Mutations in an antibody Fv designed against an iron-sulfur cluster biosynthesis protein

The target is an iron-sulfur cluster biosynthesis family protein from Chengkuizengella, possibly a single domain of it: MQITITESAKNELMNKVNTDQYYIKLAHDAEGCGCIMSGVAQLWIVDEKDEFDLESNSEPFSILYDSRHEVFFEQEMKLDYIPNKKSFSLSSKQQIYNASMNLYKK

The starting design is an antibody Fv with these heavy and light variable domains: VH: DVQLQESGPSLVKPSQTLSLTCSVTGDSITSGYWSWIRKFPGNRLEYMGYVSYRGSTKYNPSLKSRISITRDTSKNQYYLDLNSVTTEDTATYYCANLFRGYWGQGTLVTVSA VL: DIVLTQSPATLSVTPGNSVSLSCRASQSIGLNLHWYQQKSHESPRLLIKAAFILASGIPSRFSGSGSGTDFTLSINSVETEDFGMYFCQQYDSTPFTFGGGTKLEIK

Structure prediction before any mutation:
Amino acid sequence: MQITITESAKNELMNKVNTDQYYIKLAHDAEGCGCIMSGVAQLWIVDEKDEFDLESNSEPFSILYDSRHEVFFEQEMKLDYIPNKKSFSLSSKQQIYNASMNLYKK
Amino acid sequence: DVQLQESGPSLVKPSQTLSLTCSVTGDSITSGYWSWIRKFPGNRLEYMGYVSYRGSTKYNPSLKSRISITRDTSKNQYYLDLNSVTTEDTATYYCANLFRGYWGQGTLVTVSA
Amino acid sequence: DIVLTQSPATLSVTPGNSVSLSCRASQSIGLNLHWYQQKSHESPRLLIKAAFILASGIPSRFSGSGSGTDFTLSINSVETEDFGMYFCQQYDSTPFTFGGGTKLEIK
């Protein structure tokens, strides 16, 4: 899985997260959205990797993702930050996964 | 297209080691989790274990100490060794990636004196 | 170990009718469940990914629903090629486990 981090997203993540101490994880959360048959993409701050977590191909830092949930995403995606909305956006060439993501500490 | 293909002997004697190879094309075994599964007579399926993208392994406790899963990343292959087999180990053996739902063709291994 | 209980064990259906197959997990597995079809002497064929996502090349008459512990595979207007064994597989935690299967047969 390759995630292109835009300069805007990089700056916001570096401002809010000590990446020497924490990981950033792309999550697919079915329980938090209230959707029984689907879920929502979210960004999490986590202090450790879970058993099935993989590192995405991204710069300047890796974004974790659960390999069991890879099926919900595409192999090439873009993570952006929209300053006037104060939120992140996850998209690909084909679709928008989440137009307004917050960063949650877990 | 991702393809998995099992190879190895179809007949093994009791007390010997069953050894199988999975050849993977269209994806790298250094990405994701790669498993061995067997189907017994009577259609019961059993997960045997995986090897991860980093080469770590995790085995079904039911096979503890008898099973070894290894890999050769230069050949894009991973392997099953099952020690001290009995006739109860007669099954069709599959390699699979269970998160992505990829399965090999399967190979019948008979354990018989 | 997470037990997957499939029901019914055998389901007899006339082609053109619709059916539903059940898979129940002994604990919550979220959406971490695949559905497979397996015909005699063939490898498992992935039908439904992650409880509800139709796999590539699978006809739209197949669908999946559910989460947590209760999952359903539905076949709308069964065709003769659909007869065979169906099983669920959880990938939430090791050891990964499989349902006992449902045999779909012609009535």
């Amino acid at each position: 899985m390759q995630i292109t981090i835009t300069e805007s997203a990089k700056n916001e993540l570096m401002n809010k997260v000590n990446t020497d101490q924490y990981y950033i994880k792309l999550a697919h959360d079915a329980e938090g959205c209230g959707c029984i048959m689907s879920g929502v993409a979210q960004l999490w701050i986590v202090d450790e990797k879970d058993e099935f977590d993989l590192e995405s191909n991204s710069e300047p830092f890796s974004i974790l993702y659960d390999s069991r949930h890879e099926v919900f995403f595409e192999q090439e995606m873009k993570l952006d930050y929209i300053p006037n909305k104060k939120s992140f956006s996850l998209s690909s060439k084909q679709q928008i996964y989440n137009a307004s993501m917050n960063l949650y500490k877990k | 297209d991702v393809q998995l293909q099992e190879s190895g002997p179809s007949l093994v004697k009791p007390s010997q080691t069953l050894s199988l190879t999975c050849s993977v094309t269209g994806d790298s075994i250094t990405s994701g989790y790669w498993s061995w599964i067997r189907k017994f007579p009577g259609n019961r399926l059993e997960y045997m274990g995986y090897v991860s993208y980093r080469g770590s392994t995790k085995y079904n406790p039911s096979l503890k100490s008898r099973i070894s899963i290894t890999r050769d990343t230069s050949k894009n292959q991973y392997y099953l060794d099952l020690n001290s087999v009995t006739t109860e180990d007669t099954a069709t053996y599959y390699c699979a990636n269970l998160f992505r739902g990829y399965w090999g063709q399967g190979t019948l291994v008979t354990v018989s004196a | 170990d997470i037990v997957l209980t499939q029901s019914p064990a055998t389901l007899s259906v006339t082609p053109g009718n619709s059916v539903s197959l059940s898979c129940r997990a002994s604990q919550s597995i979220g959406l971490n469940l695949h559905w497979y079809q397996q015909k005699s002497h063939e490898s498992p064929r992935l039908l439904i990914k992650a409880a509800f996502i139709l796999a590539s090349g699978i006809p739209s008459r197949f669908s999946g629903s559910g989460s947590g512990t209760d999952f359903t595979l539905s076949i709308n207007s069964v065709e003769t090629e659909d007869f065979g064994m169906y099983f669920c597989q959880q990938y939430d935690s090791t050891p990964f486990t499989f349902g006992g299967g449902t045999k779909l047969e012609i009535k």

Binder residues carry the prefix H: or L: for the heavy or light chain, and target residues carry none. Numbering is sequential along each chain and follows no antibody scheme. All structures and binding effects described here are model predictions, not experimental findings.

The site has two main parts. One is a loop and strand running from Lys49 to Glu55, where acidic side chains surround Phe52 and Leu54. The other is a helical stretch from Ser67 to Phe72, joined by the loop around Met37. In the starting design, the heavy chain covers most of the first part, the light chain covers most of the second, and CDR-H3 touches both. Each round is compared with the working design, the best found up to that point, and its mutations are kept only if they improve on it.

In round 1, swapping in H:Phe99Lys/L:Phe52Leu is predicted to leave the Fv a much weaker binder. H:Phe99, in CDR-H3, lies against the target's Phe52, Ser67 and Arg68, while L:Phe52, in CDR-L2, rests on Met37, Ser38 and Phe72. The variant cannot be placed reliably on the target, so its contacts are unknown. Lysine would bring a positive charge next to Arg68, and leucine would offer less surface to Phe72. Either could contribute, and neither is kept.

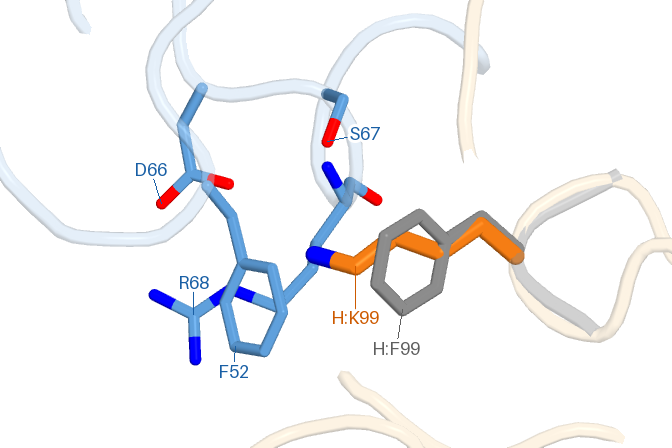
H:Phe99Lys is laid onto the earlier pose near Phe52, Asp66, Ser67 and Arg68, with the old side chain gray, the new one orange and the target's residues blue. Dashes in these pictures mark polar contacts in a single prediction; the text goes by what most predictions agree on, which may be fewer bonds.

In round 2, the forecast for L:Tyr91Glu is a large loss in affinity. The CDR-L3 tyrosine packs against Arg68, and without it no dependable binding pose emerges. Glutamate might seem a natural partner for arginine, but neighboring L:Asp92 already supplies a salt bridge. Position 91 probably serves as a broad surface for the arginine to lie on, which a small charged side chain cannot provide.

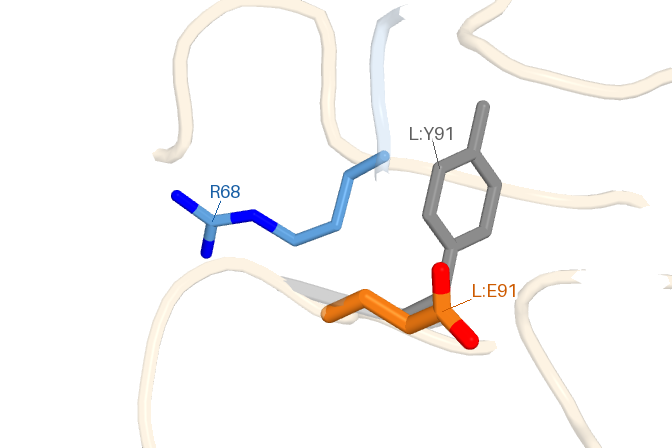
L:Tyr91Glu is shown with the target's Arg68.

Round 3 concerns H:Tyr33Ser/L:Asp92Tyr, and predicted binding worsens. H:Tyr33, in CDR-H1, hydrogen-bonds to the backbone of Glu51 and packs against Phe52 and Ser67, whereas serine makes no lasting contact. L:Tyr92 retains the backbone hydrogen bond to Arg68 but lacks the charge for the aspartate's salt bridge. Both mutations remove interactions, so the cost cannot be assigned to either. The starting design remains the working design.

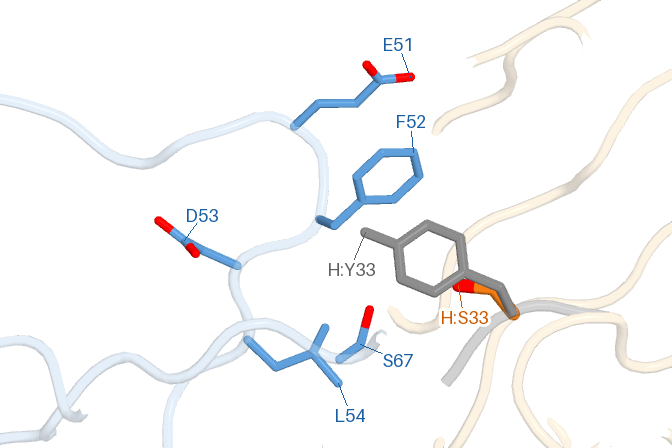
H:Tyr33Ser is shown with the target's Glu51, Phe52, Asp53, Leu54 and Ser67.

In round 4, introducing H:Phe99Leu is expected to make the Fv a stronger binder. Leucine meets the same target residues as phenylalanine: Phe52, Ser67 and Arg68. Elsewhere, L:Asn32 begins to pack against Arg68, and H:Tyr33 loses touch with Ser67. An aromatic ring is evidently unnecessary at position 99, and a somewhat smaller hydrophobic side chain may let the two surfaces settle together more comfortably. H:Leu99 enters the working design.

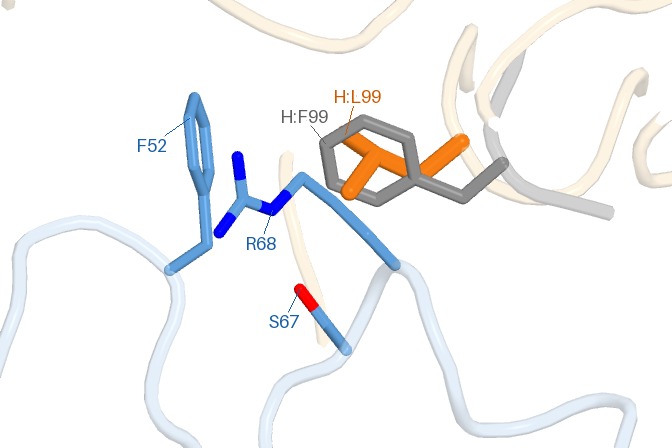
H:Phe99Leu is shown with the target's Phe52, Ser67 and Arg68.

In round 5, the prediction for H:Leu99Ala is a steep fall in affinity. Leucine spans the space between Phe52, Ser67 and Arg68, and the alanine variant finds no well-defined position on the target. A methyl group is probably too short to fill this junction between the two parts of the site. The benefit of a smaller side chain thus has a limit, and leucine stays.

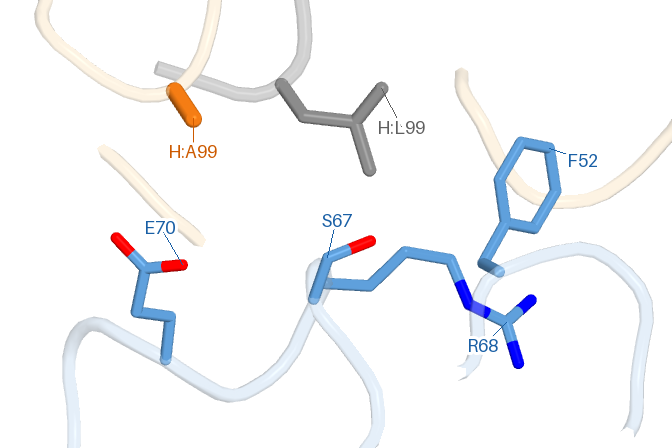
H:Leu99Ala is laid onto the earlier pose near the target's Phe52, Ser67, Arg68 and Glu70.

Round 6 examines H:Leu99Ile/L:Asn32Phe, and modelled binding improves. Isoleucine preserves the packing against Phe52, Ser67 and Arg68. In CDR-L1, the asparagine packs only against Arg68, while the phenylalanine reaches His69 as well. An aromatic face suits the flat guanidinium and imidazole groups of these residues, which makes the added contact a plausible source of the gain, although the round does not separate the mutations. Both are carried forward.

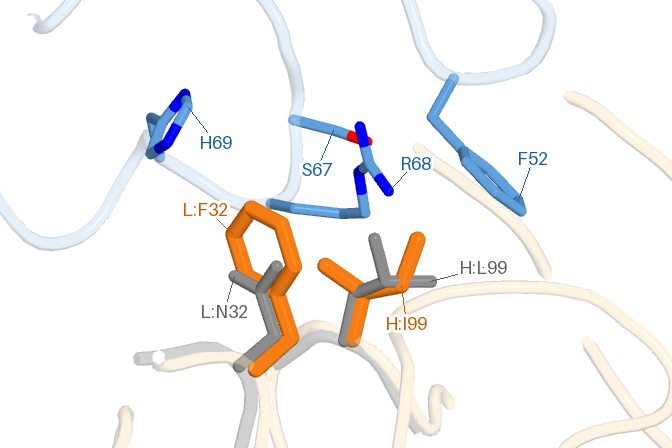
H:Leu99Ile/L:Asn32Phe is shown with the target's Phe52, Ser67, Arg68 and His69.

In round 7, substituting L:Phe52Tyr is predicted to leave the Fv about as good a binder as before. Tyrosine keeps the contacts with Met37 and Phe72, adds packing against Ile36 and hydrogen-bonds to the Met37 backbone. Across the interface, however, H:Arg54 loses its salt bridge to Glu55. These changes may offset each other, or each may be worth little. The hydroxyl is tolerated but is not adopted.

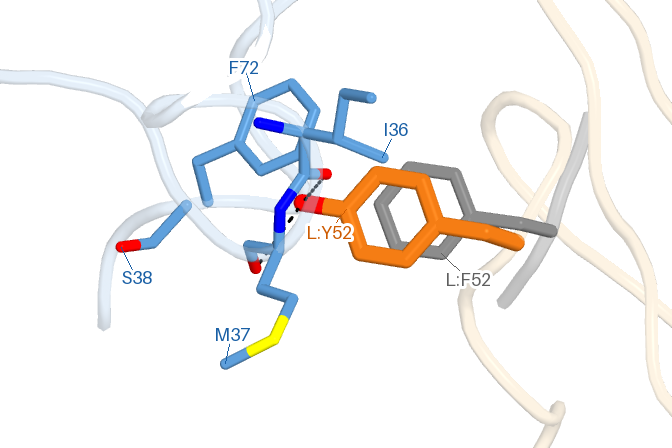
L:Phe52Tyr is shown with the target's Ile36, Met37, Ser38 and Phe72.

In round 8, the outlook for H:Tyr50His/H:Arg100Val is a large drop in predicted affinity. H:Tyr50, in CDR-H2, hydrogen-bonds to Glu51, and H:Arg100, in CDR-H3, forms a salt bridge with Glu70. Neither replacement holds a persistent contact. Histidine is probably too short to reach Glu51, and valine has no charge to offer Glu70. The variant gives up a polar link to each part of the site, at individual costs that remain unknown.

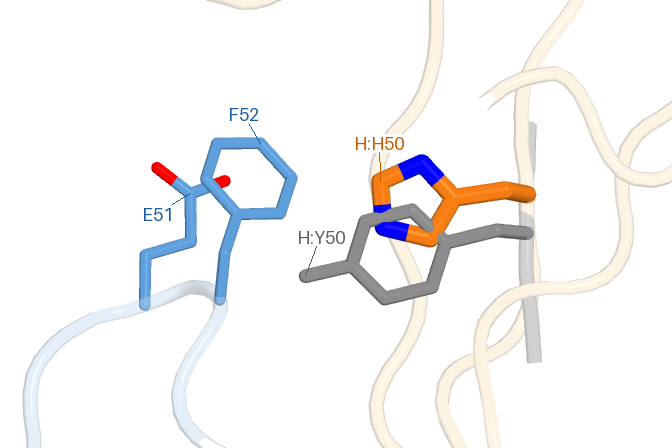
H:Tyr50His is shown with the target's Glu51 and Phe52.

Round 9 covers H:Tyr33Lys/H:Lys58Asn, and computed binding worsens sharply. In the working design, H:Tyr33 hydrogen-bonds to the backbones of Glu51 and Asp53 and packs against Phe52 and Leu54, while H:Lys58 of CDR-H2 forms a salt bridge with Glu51. The variant yields no trustworthy pose. Lysine at position 33 would match the local acidity, but it is probably a poor substitute for the ring, and asparagine at 58 cannot form the salt bridge.

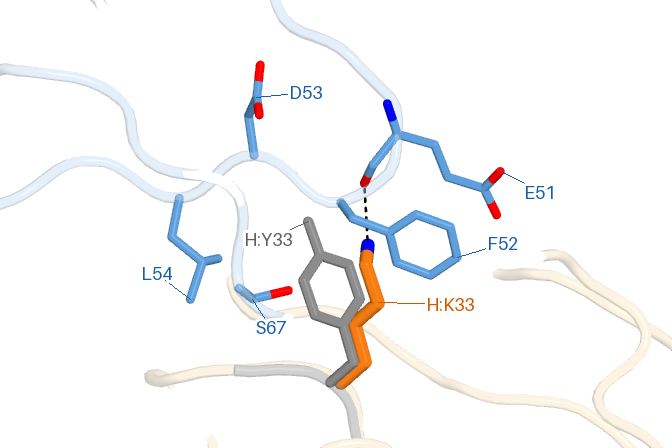
H:Tyr33Lys is shown with the target's Glu51, Phe52, Asp53, Leu54 and Ser67.

In round 10, swapping in L:Phe32Tyr/L:Phe96Pro is expected to leave the Fv a far weaker binder. L:Phe32 covers Arg68 and His69, and L:Phe96 of CDR-L3 lies against the target's Phe52. The variant's placement is too uncertain for contacts to be read. Proline is the more drastic change, since it removes an aromatic ring and restricts the loop backbone, but a clash involving the new hydroxyl at position 32 cannot be excluded.

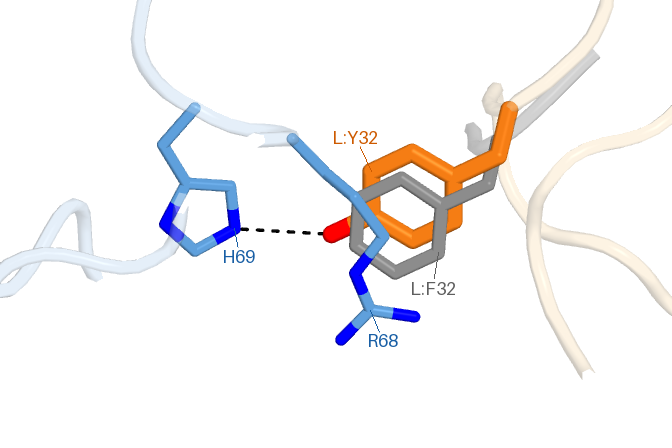
L:Phe32Tyr is shown with the target's Arg68 and His69.

In round 11, the forecast for H:Ile99Tyr/L:Tyr91Glu is a severe loss in affinity. Both original residues pack against Arg68, with isoleucine also touching Phe52 and Ser67, and the variant has no reliable bound arrangement. L:Tyr91Glu alone was enough for a similar result in round 2. Little can therefore be concluded about tyrosine at position 99, except that it does not compensate.

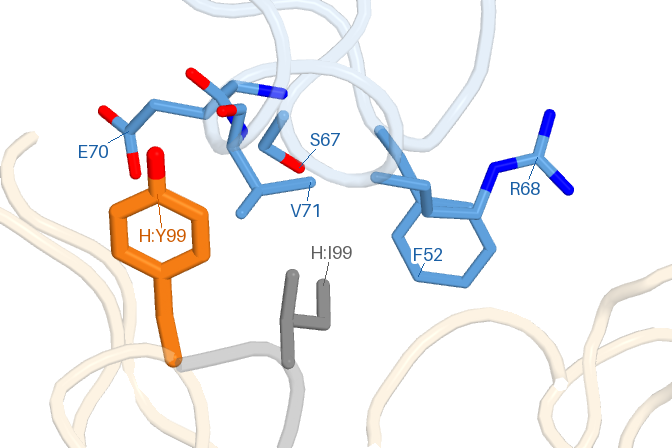
H:Ile99Tyr is laid onto the earlier pose near the target's Phe52, Ser67, Arg68, Glu70 and Val71.

Round 12 concerns H:Ser56Asp/L:Gly30His, and predicted binding holds roughly steady. These positions, in CDR-H2 and CDR-L1 respectively, make no sustained contact with the target before or after mutation. They appear to lie outside the contact surface, where added charge or bulk has little to act on. The working design is still the one from round 6.

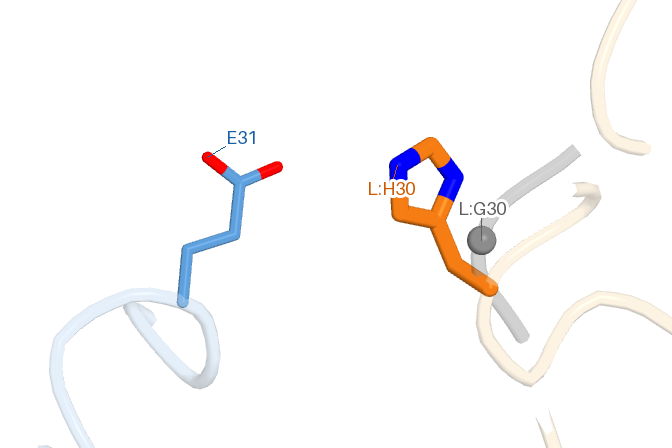
L:Gly30His is shown with the target's Glu31.

In round 13, introducing H:Tyr50Glu/L:Phe32Leu is predicted to make the Fv a weaker binder. Glutamate loses the tyrosine's hydrogen bond to Glu51, a residue it would tend to repel, and leucine keeps contact with Arg68 but not His69. L:Ala50 gains packing against Phe72, while H:Tyr33 lets go of Asp53 and Leu54, and H:Arg54 of Glu55. The hold on the target's strand thus seems to loosen, though either mutation could be responsible, and both are discarded.

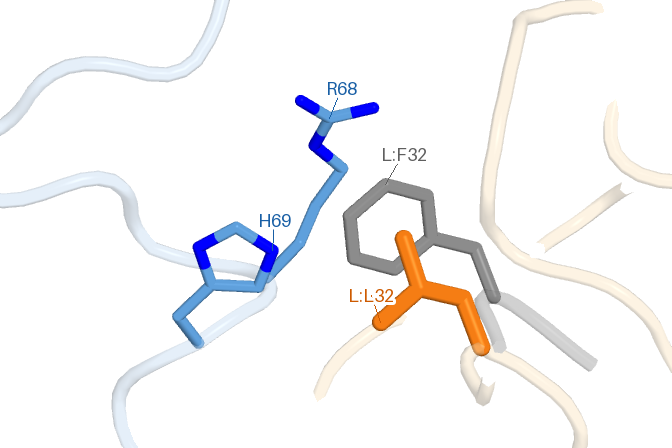
L:Phe32Leu is shown with the target's Arg68 and His69.

In round 14, the prediction for H:Tyr33Ala is a large loss in affinity. Alanine maintains none of the tyrosine's contacts along the stretch from Glu51 to Leu54. The salt bridge between H:Arg54 and Glu55 also disappears, and new packing of H:Tyr50 against Glu51 does not make up for it. This single mutation suggests that the tyrosine anchors the heavy chain by combining packing with backbone hydrogen bonds. The contacts do not explain why the serine variant in round 3, made on an earlier design, suffers less.

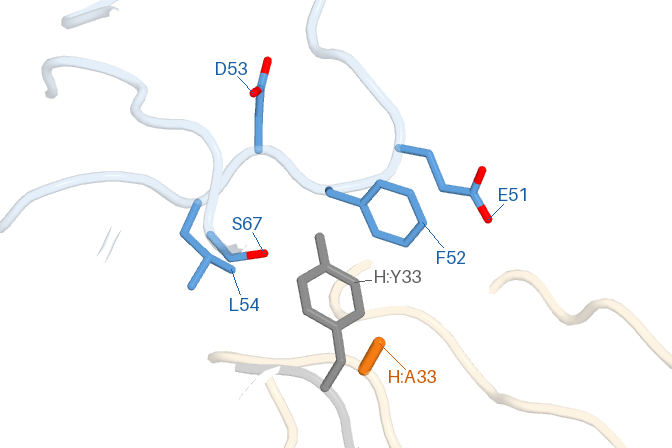
H:Tyr33Ala is shown with the target's Glu51, Phe52, Asp53, Leu54 and Ser67.

Round 15 examines H:Arg54Glu, and modelled binding improves. The CDR-H2 arginine pairs with Glu55 but lies near the like-charged Lys49. Glutamate reverses this arrangement, pairing with Lys49 and lying near Glu55. H:Tyr33 moves a backbone hydrogen bond from Glu51 to Phe52 and gains packing against Asp53, H:Tyr50 gains packing against Glu51, and H:Tyr53 loses a hydrogen bond to the Asp53 backbone. Because attraction and repulsion are both present before and after, a simple charge balance does not explain the gain. Lys49 may be the better-placed partner, or the closer packing may matter more. The mutation is kept.

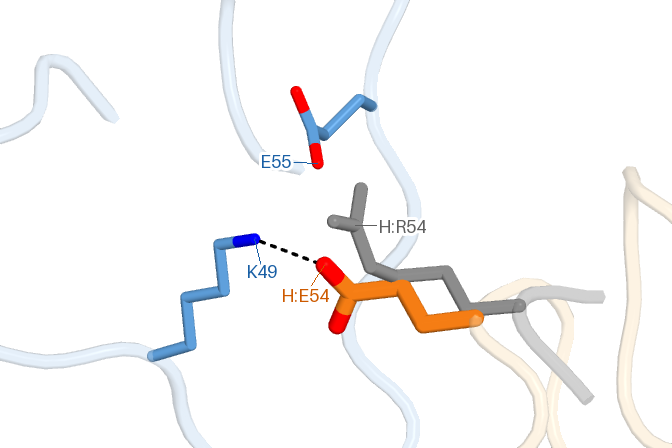
H:Arg54Glu is shown with the target's Lys49 and Glu55.

The best design overall carries H:Arg54Glu/H:Phe99Ile/L:Asn32Phe. It is predicted to bind much better than the starting design, and its interface is modelled with confidence.

Its sequence is: VH: DVQLQESGPSLVKPSQTLSLTCSVTGDSITSGYWSWIRKFPGNRLEYMGYVSYEGSTKYNPSLKSRISITRDTSKNQYYLDLNSVTTEDTATYYCANLIRGYWGQGTLVTVSA VL: DIVLTQSPATLSVTPGNSVSLSCRASQSIGLFLHWYQQKSHESPRLLIKAAFILASGIPSRFSGSGSGTDFTLSINSVETEDFGMYFCQQYDSTPFTFGGGTKLEIK

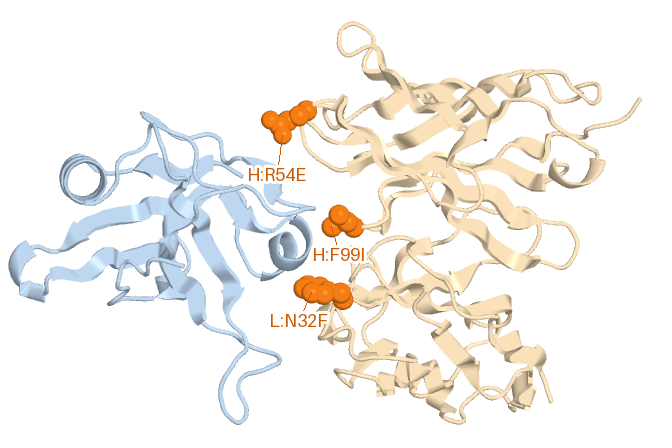
The whole final complex is shown with the target pale blue, the binder pale orange and the side chains that differ from the start as orange spheres.

Against this target, the predictions favor a binder that encloses Phe52 and Arg68 with hydrophobic and aromatic side chains. Position H:99 lies between them and does best with a medium-sized aliphatic residue, leucine or isoleucine. Tyrosine is favored at H:33, along the stretch from Glu51 to Leu54, and at L:91, against Arg68. Phenylalanine at L:32 covers Arg68 and His69, although its benefit appears only alongside another mutation. Either phenylalanine or tyrosine serves at L:52, by Met37 and Phe72, and H:54 does better with glutamate facing Lys49 than with arginine.

The predictions also support keeping H:Tyr50 and H:Lys58 for Glu51, H:Arg100 for Glu70, L:Asp92 for Arg68 and L:Phe96 for Phe52, with less certainty because each is changed only as part of a pair. The clearest things to avoid are shrinking H:33 or H:99 to alanine and trading the ring at L:91 for a negative charge, even one that appears to complement the target.